Researcher: The target is an HPr domain-containing protein from Eubacteriales: MPEAVAEELCVKFRNIDEIQGFAKAVNQFDGDVDLKQGRITIDAKSLLGICSMNIEEEMELQVFNGDAEELKELIKKFLV

The starting nanobody is: QVQLVESGGGLVQAGGSLRLSCAASGFTLTNSVIRWYRQAPGKEREWVAAILWDDGRTYYADSVKGRFTISRDNAKNTVYLQMNSLKPEDTAVYYCNVVRLNPDGRLKEYWGQGTQVTVSA

Predicted complex (target, then binder):
């Protein structure tokens, strides 16, 4: 499969409460999802992992399996 | 009673070093990420570095990478920020921040009161 960086899905958070909502939504998705920020890659399903990044800046989603449109709908209120 | 106490700030000449400490009391740092932020006068608060307490993974802002090192001392329940090769641009109040994952699955955030770092030319 080609690299799953389709459509440049990016997210951004104002606070930790948004991160809780985001991780809950992503955990409903039955696929592998990472967040990238610069050279850092973390598991998008990990609450503390997300909190360890610069959460006030954009992070890029990478979907490695599963339906990216399904994920997009689940997280659409967090998309930039 | 939960407390975060920063220390180690001060005045230093450019090129110098300081080591900041953030000591947690009233709770364990398991299931936590500890972050350092800084805020210079008239600027937005800026993320600097983070450490995941449980496994020791660390992350840095590009502006400090290679100069600053975040570390932990499990026995003292303390996180450090070693700041080397300091520049006047590093002048700011530095804040320790903890995000803890409670057993109920909710995140809770704690802030220290800050410690001033001033780097003179």
């Amino acid at each position: 499969m080609p690299e799953a960086v389709a459509e440049e899905l990016c997210v951004k958070f104002r606070n930790i409460d948004e991160i809780q909502g985001f991780a809950k939504a992503v955990n409903q998705f039955d696929g592998d999802v990472d967040l990238k920020q610069g050279r850092i890659t973390i598991d998008a399903k990990s609450l503390l992992g997300i909190c360890s990044m610069n959460i006030e800046e954009e992070m890029e989603l990478q979907v490695f399996n599963g339906d990216a449109e399904e994920l997009k709908e689940l997280i659409k209120k967090f998309l930039v | 009673q939960v407390q975060l106490v920063e220390s180690g700030g001060g005045l230093v000449q450019a090129g110098g070093s300081l080591r900041l400490s953030c000591a947690a009391s009233g709770f364990t740092l398991t299931n936590s990420v500890i972050r350092w932020y800084r805020q210079a006068p008239g600027k937005e608060r800026e993320w600097v570095a983070a450490i995941l307490w449980d496994d020791g993974r660390t992350y840095y802002a590009d502006s400090v990478k290679g100069r600053f090192t975040i570390s932990r001392d499990n026995a003292k329940n303390t996180v450090y920020l070693q700041m080397n090769s300091l520049k006047p641009e590093d002048t700011a109040v530095y804040y320790c921040n903890v995000v803890r994952l409670n057993p109920d699955g909710r995140l809770k955030e704690y802030w220290g009161q800050g410690t001033q770092v001033t780097v003179s030319a």

Modeller: All structures and binding effects here are computed predictions, with no experimental measurements behind them.

Researcher: Numbering each chain sequentially, what happens with binder Tyr59 to Trp and Leu107 to Thr?

Modeller: The variant comes out behind the starting design in the prediction. In CDR2, Trp59 keeps tyrosine's contacts with target Ile40 and Ser52. In CDR3, Leu107 lies against target Ile16, Gln20 and Leu47; the shorter threonine hydrogen-bonds to Gln20 but loses Ile16. Binder Arg45's salt bridge to target Glu56 also goes. Reduced hydrophobic contact may contribute, though neither edit is isolated.

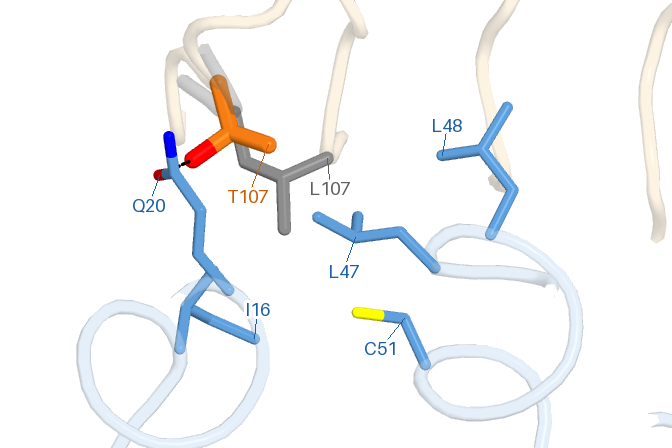
Leu107 to Thr, old side chain gray and new orange, with target Ile16, Gln20 and Leu47 in blue. The close-ups each come from a single predicted structure, whose polar contacts are dashed; the description keeps to bonds found in a majority of the models.

Researcher: What about Leu52 to Ile with Val99 to Arg?

Modeller: That comes out far behind, with no reliable predicted placement. Originally, Leu52 in CDR2 touches target Leu48 and Ser52, and Val99 in CDR3 touches target Ile16 and Cys51. A long, charged arginine probably suits that nonpolar patch poorly.

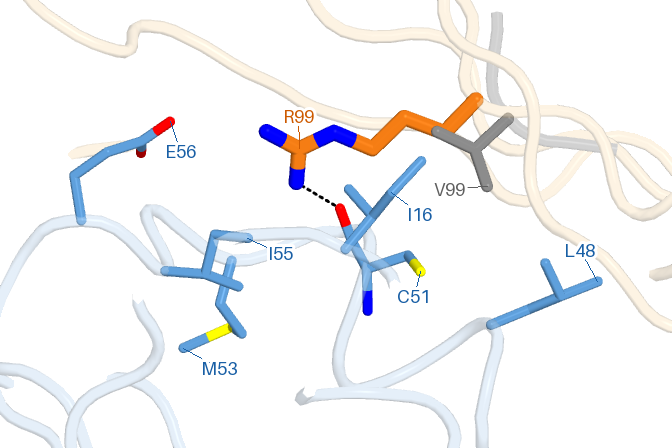
Val99 to Arg, with target Ile16 and Cys51.

Researcher: And Leu52 to Asn with Val99 to Ile?

Modeller: This pair comes out ahead in the prediction and becomes the incumbent. Ile99 retains target Ile16 and Cys51, perhaps filling the space better with its extra carbon, while Asn52 only grazes target Leu48. Target Glu56 trades its salt bridge with binder Arg45 for a hydrogen bond with binder Tyr37. Either edit could be responsible.

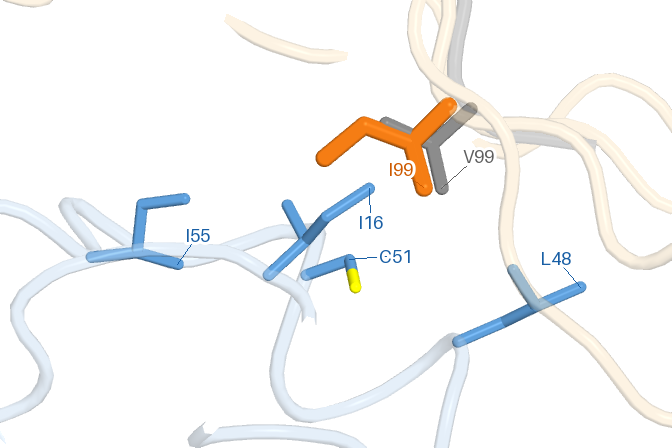
Val99 to Ile, with target Ile16 and Cys51.

Researcher: From there, Ser32 to Ile and Ile99 to Leu?

Modeller: The prediction is about level, so neither is kept. Position 32 in CDR1 skims target Leu48 either way, and leucine preserves the contacts with target Ile16 and Cys51. Position 99 seems to tolerate different aliphatic shapes.

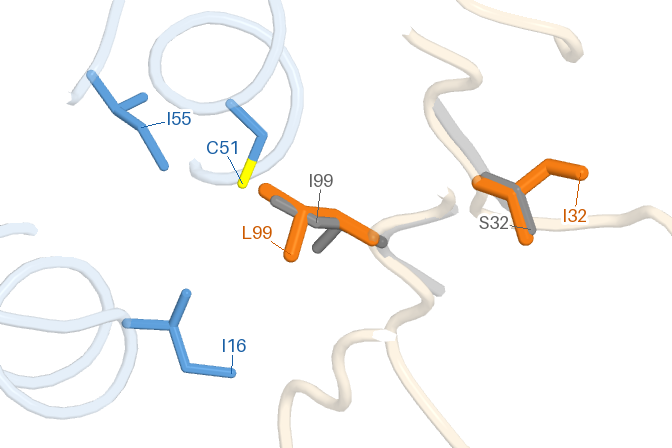
Ile99 to Leu and Ser32 to Ile, with target Ile16, Cys51 and Ile55.

Researcher: How do Arg106 to Gln and Leu107 to Phe fare?

Modeller: They come out far behind the incumbent. Position 106 in CDR3 still hardly reaches target Gln20. Phe107 adds contact with target Cys51 but loses the backbone hydrogen bond to Gln20. Binder Arg35 also loses its hydrogen bond to Cys51's backbone and its contact with target Ile55. The ring may be too bulky here.

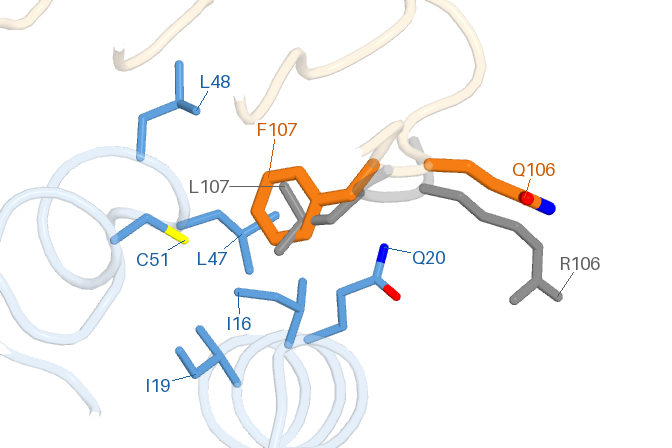
Leu107 to Phe and Arg106 to Gln, with target Ile16, Gln20, Leu47 and Cys51.

Researcher: What does Asn31 to Phe do alone?

Modeller: It comes out roughly even. Both side chains at this CDR1 position merely brush target Leu48, so the ring apparently finds little to cover.

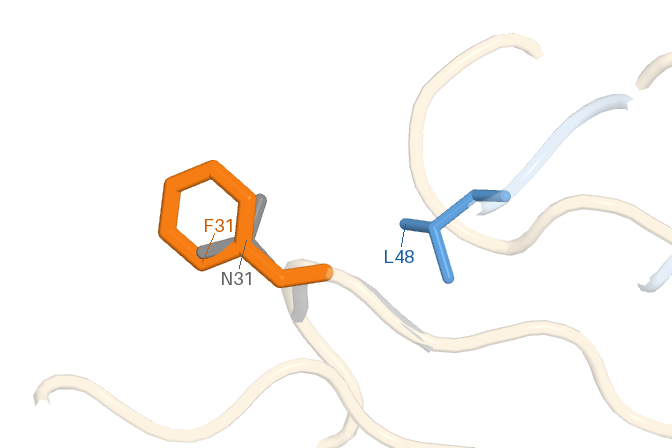
Asn31 to Phe, with target Leu48.

Researcher: And Asn31 to Val with Glu109 to Ile?

Modeller: The prediction hardly moves. Position 31 stays peripheral, and Ile109 in CDR3 rests on target Ile16 as glutamate does. Removing the charge brings no evident benefit, while binder Arg35 loses its hydrogen bond to target Cys51 without an evident net cost.

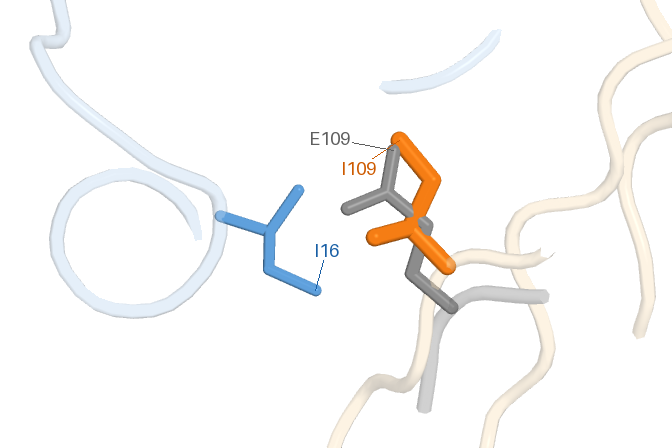
Glu109 to Ile, with target Ile16.

Researcher: Suppose Leu107 to Phe comes with Glu109 to Trp?

Modeller: The prediction puts that far behind. Trp109 still touches target Ile16, while Phe107 again gains target Cys51 and loses its backbone hydrogen bond to target Gln20. Both phenylalanine variants share that loss, which casts suspicion on the ring without isolating it.

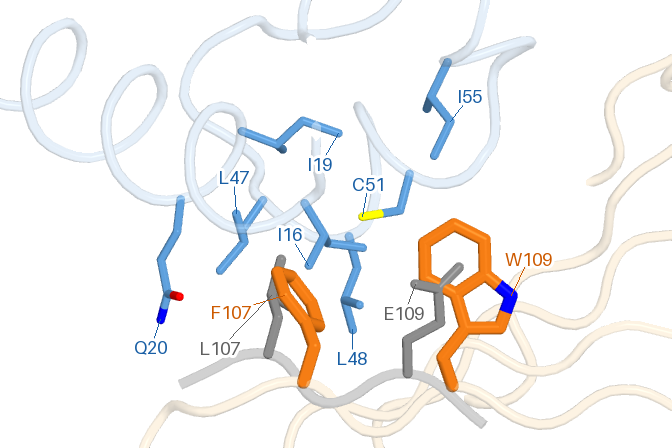
Leu107 to Phe and Glu109 to Trp, with target Ile16, Gln20 and Cys51.

Researcher: What about Leu101 to Val with Arg106 to Gln?

Modeller: These finish about level with the incumbent, which stays. The smaller Val101 in CDR3 still reaches target Leu48, and Gln106 scarcely meets target Gln20. Glutamine thus looks tolerated, further implicating Phe107 in their earlier pairing.

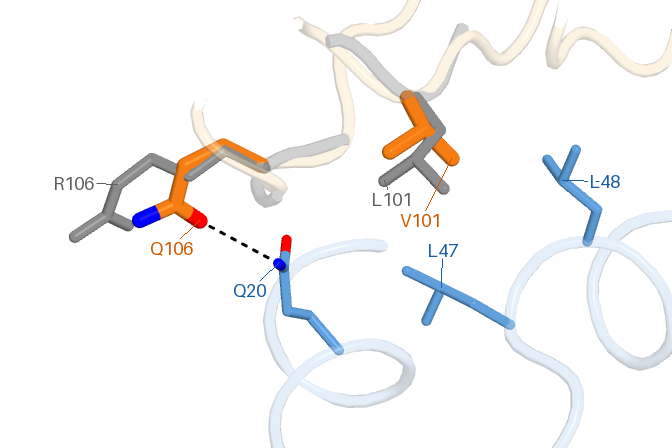
Leu101 to Val and Arg106 to Gln, with target Gln20, Leu47 and Leu48.

Researcher: And Leu107 to Thr by itself?

Modeller: It comes out behind in the prediction. Threonine keeps target Ile16 and Leu47 but gives up both packing and hydrogen bonding with target Gln20. Binder Arg35 also loses target Cys51 and Ile55. Leucine seems to fit where threonine is too short or polar and phenylalanine too large.

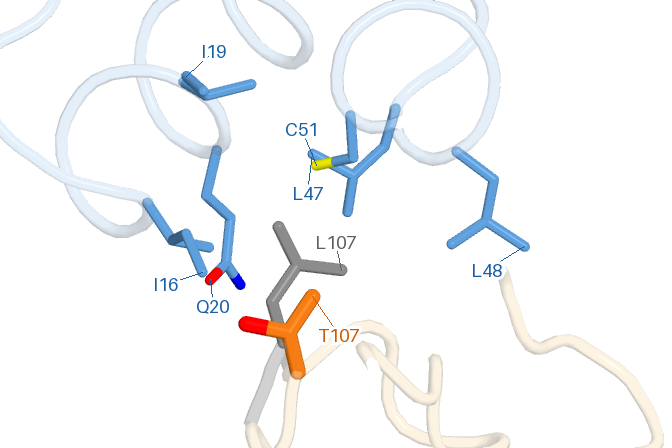
Leu107 to Thr, with target Ile16, Gln20 and Leu47.

Researcher: How about Ser32 to Gly and Tyr59 to Asp?

Modeller: That variant falls behind. Position 32 remains marginal, while Asp59 keeps target Ile40 but loses target Ser52, as does binder Ala50. Replacing a broad ring with a charge beside isoleucine plausibly hurts, although glycine could also loosen CDR1.

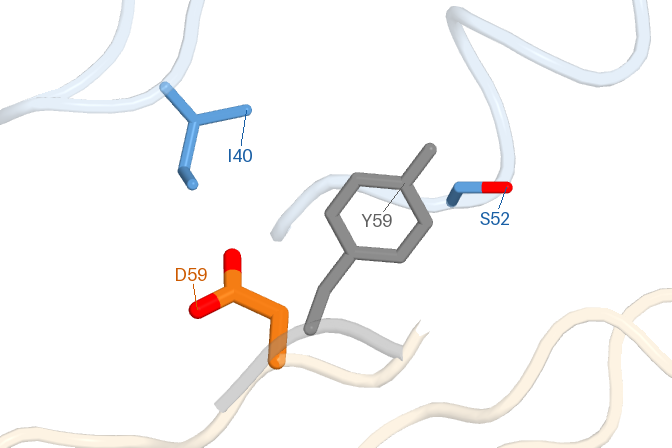
Tyr59 to Asp, with target Ile40 and Ser52.

Researcher: What happens with Val33 to Pro?

Modeller: It lands far behind in the prediction. This CDR1 valine touches target Leu48 and Ser52; proline keeps both and adds Cys51. Binder Arg35 loses target Ile55 but gains other partners, so the contacts don't explain the drop. Proline's constrained backbone and missing amide hydrogen may be responsible.

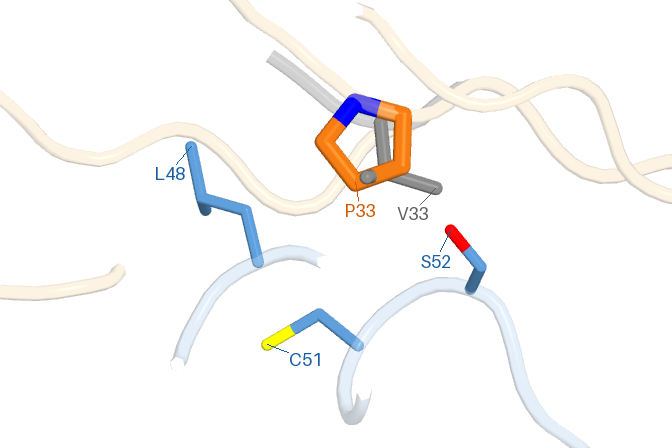
Val33 to Pro, with target Leu48, Cys51 and Ser52.

Researcher: And Ser32 to Ala with Arg106 to Lys?

Modeller: Together they come out ahead, and both carry forward. As before, these positions only graze target Leu48 and Gln20, respectively, and binder Leu101 loses its contact with Leu48. The contacts offer no explanation for the predicted gain.

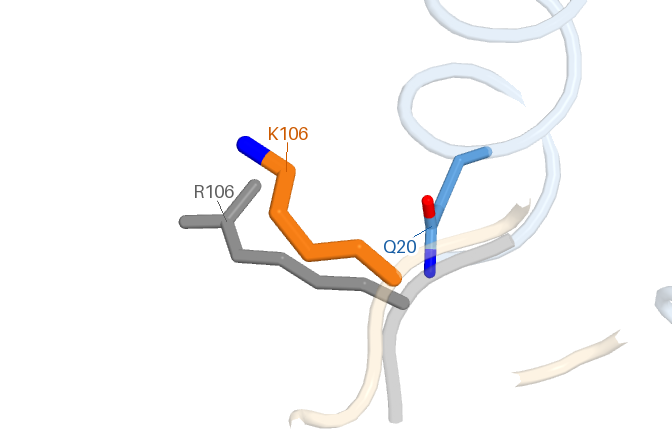
Arg106 to Lys, with target Gln20.

Researcher: What does Val33 to Ala do?

Modeller: It comes out ahead in the prediction, making a new incumbent. Alanine keeps target Cys51 and Ser52 while releasing target Leu48, which binder Asn52 now lies against. Binder Trp47 gains a hydrogen bond to Ser52's backbone, and binder Leu101 reaches target Leu47, though binder Ile99 loses target Ile16. The smaller side chain may let its neighbours settle closer.

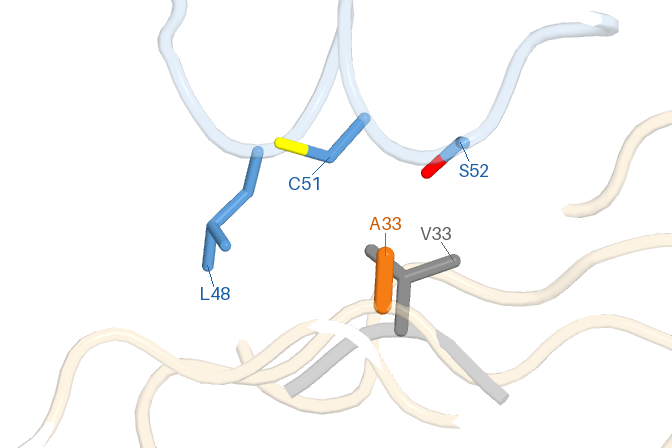
Val33 to Ala, with target Leu48, Cys51 and Ser52.

Researcher: How about Ala32 to Ile with Arg35 to Trp?

Modeller: That comes out far behind, and the predicted arrangement is uncertain. In the incumbent, Arg35 in CDR1 hydrogen-bonds to the backbone of target Cys51 and Met53 and leans on target Ile55. Rigid tryptophan probably cannot reproduce those bonds. Isoleucine at 32 appears tolerated earlier, making Trp35 the likelier cause.

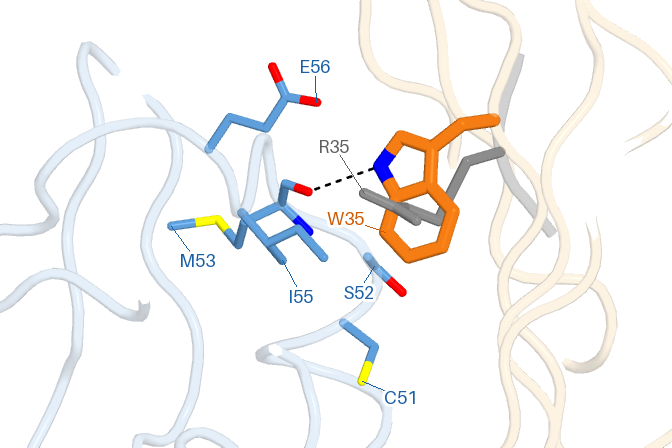
Arg35 to Trp, with target Cys51, Met53 and Ile55.

Researcher: And Ala33 to Gln with Arg35 to Ile?

Modeller: The prediction places this far behind. Gln33 takes over the hydrogen bonds to target Cys51 and Met53, and Ile35 retains target Ile55. However, the binder shifts: its Trp47 loses target Met53 and the bond to target Ser52, and its Ala50 also loses Ser52. Supplying arginine's bonds from another position apparently disturbs the surrounding fit.

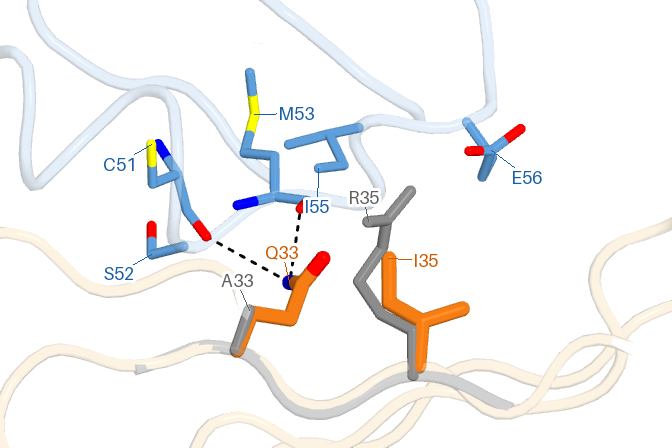
Ala33 to Gln and Arg35 to Ile, with the old binder overlaid on the new pose beside target Cys51, Met53 and Ile55.

Researcher: Which design is best overall?

Modeller: The one carrying Ser32 to Ala, Val33 to Ala, Leu52 to Asn, Val99 to Ile and Arg106 to Lys. It comes out far ahead of the start, with a confidently predicted interface: QVQLVESGGGLVQAGGSLRLSCAASGFTLTNAAIRWYRQAPGKEREWVAAINWDDGRTYYADSVKGRFTISRDNAKNTVYLQMNSLKPEDTAVYYCNVIRLNPDGKLKEYWGQGTQVTVSA

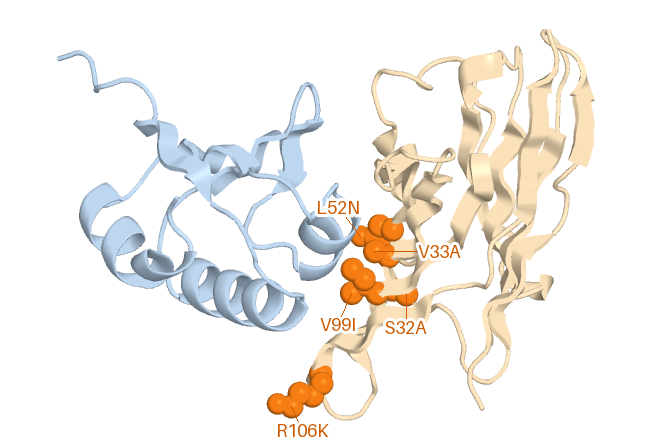
The final complex, target pale blue and binder pale orange, with changed side chains as orange spheres.

Researcher: What does this target want from a binder?

Modeller: The predictions favor arginine at binder position 35, bonding to the backbone of target Cys51 and Met53, beside a small alanine at 33. They favor leucine at 107 against target Ile16, Gln20 and Leu47, an aliphatic residue at 99 against target Cys51, and tyrosine at 59 over target Ile40 and Ser52. Framework Tyr37 and Trp47 add hydrogen bonds, though neither is varied. Binder positions 31, 32, 101 and 106 appear more permissive.

They disfavor proline at 33 and threonine at 107. On the weaker evidence of paired edits, they also argue against replacing Arg35, putting phenylalanine at 107, or introducing arginine at 99 or aspartate at 59.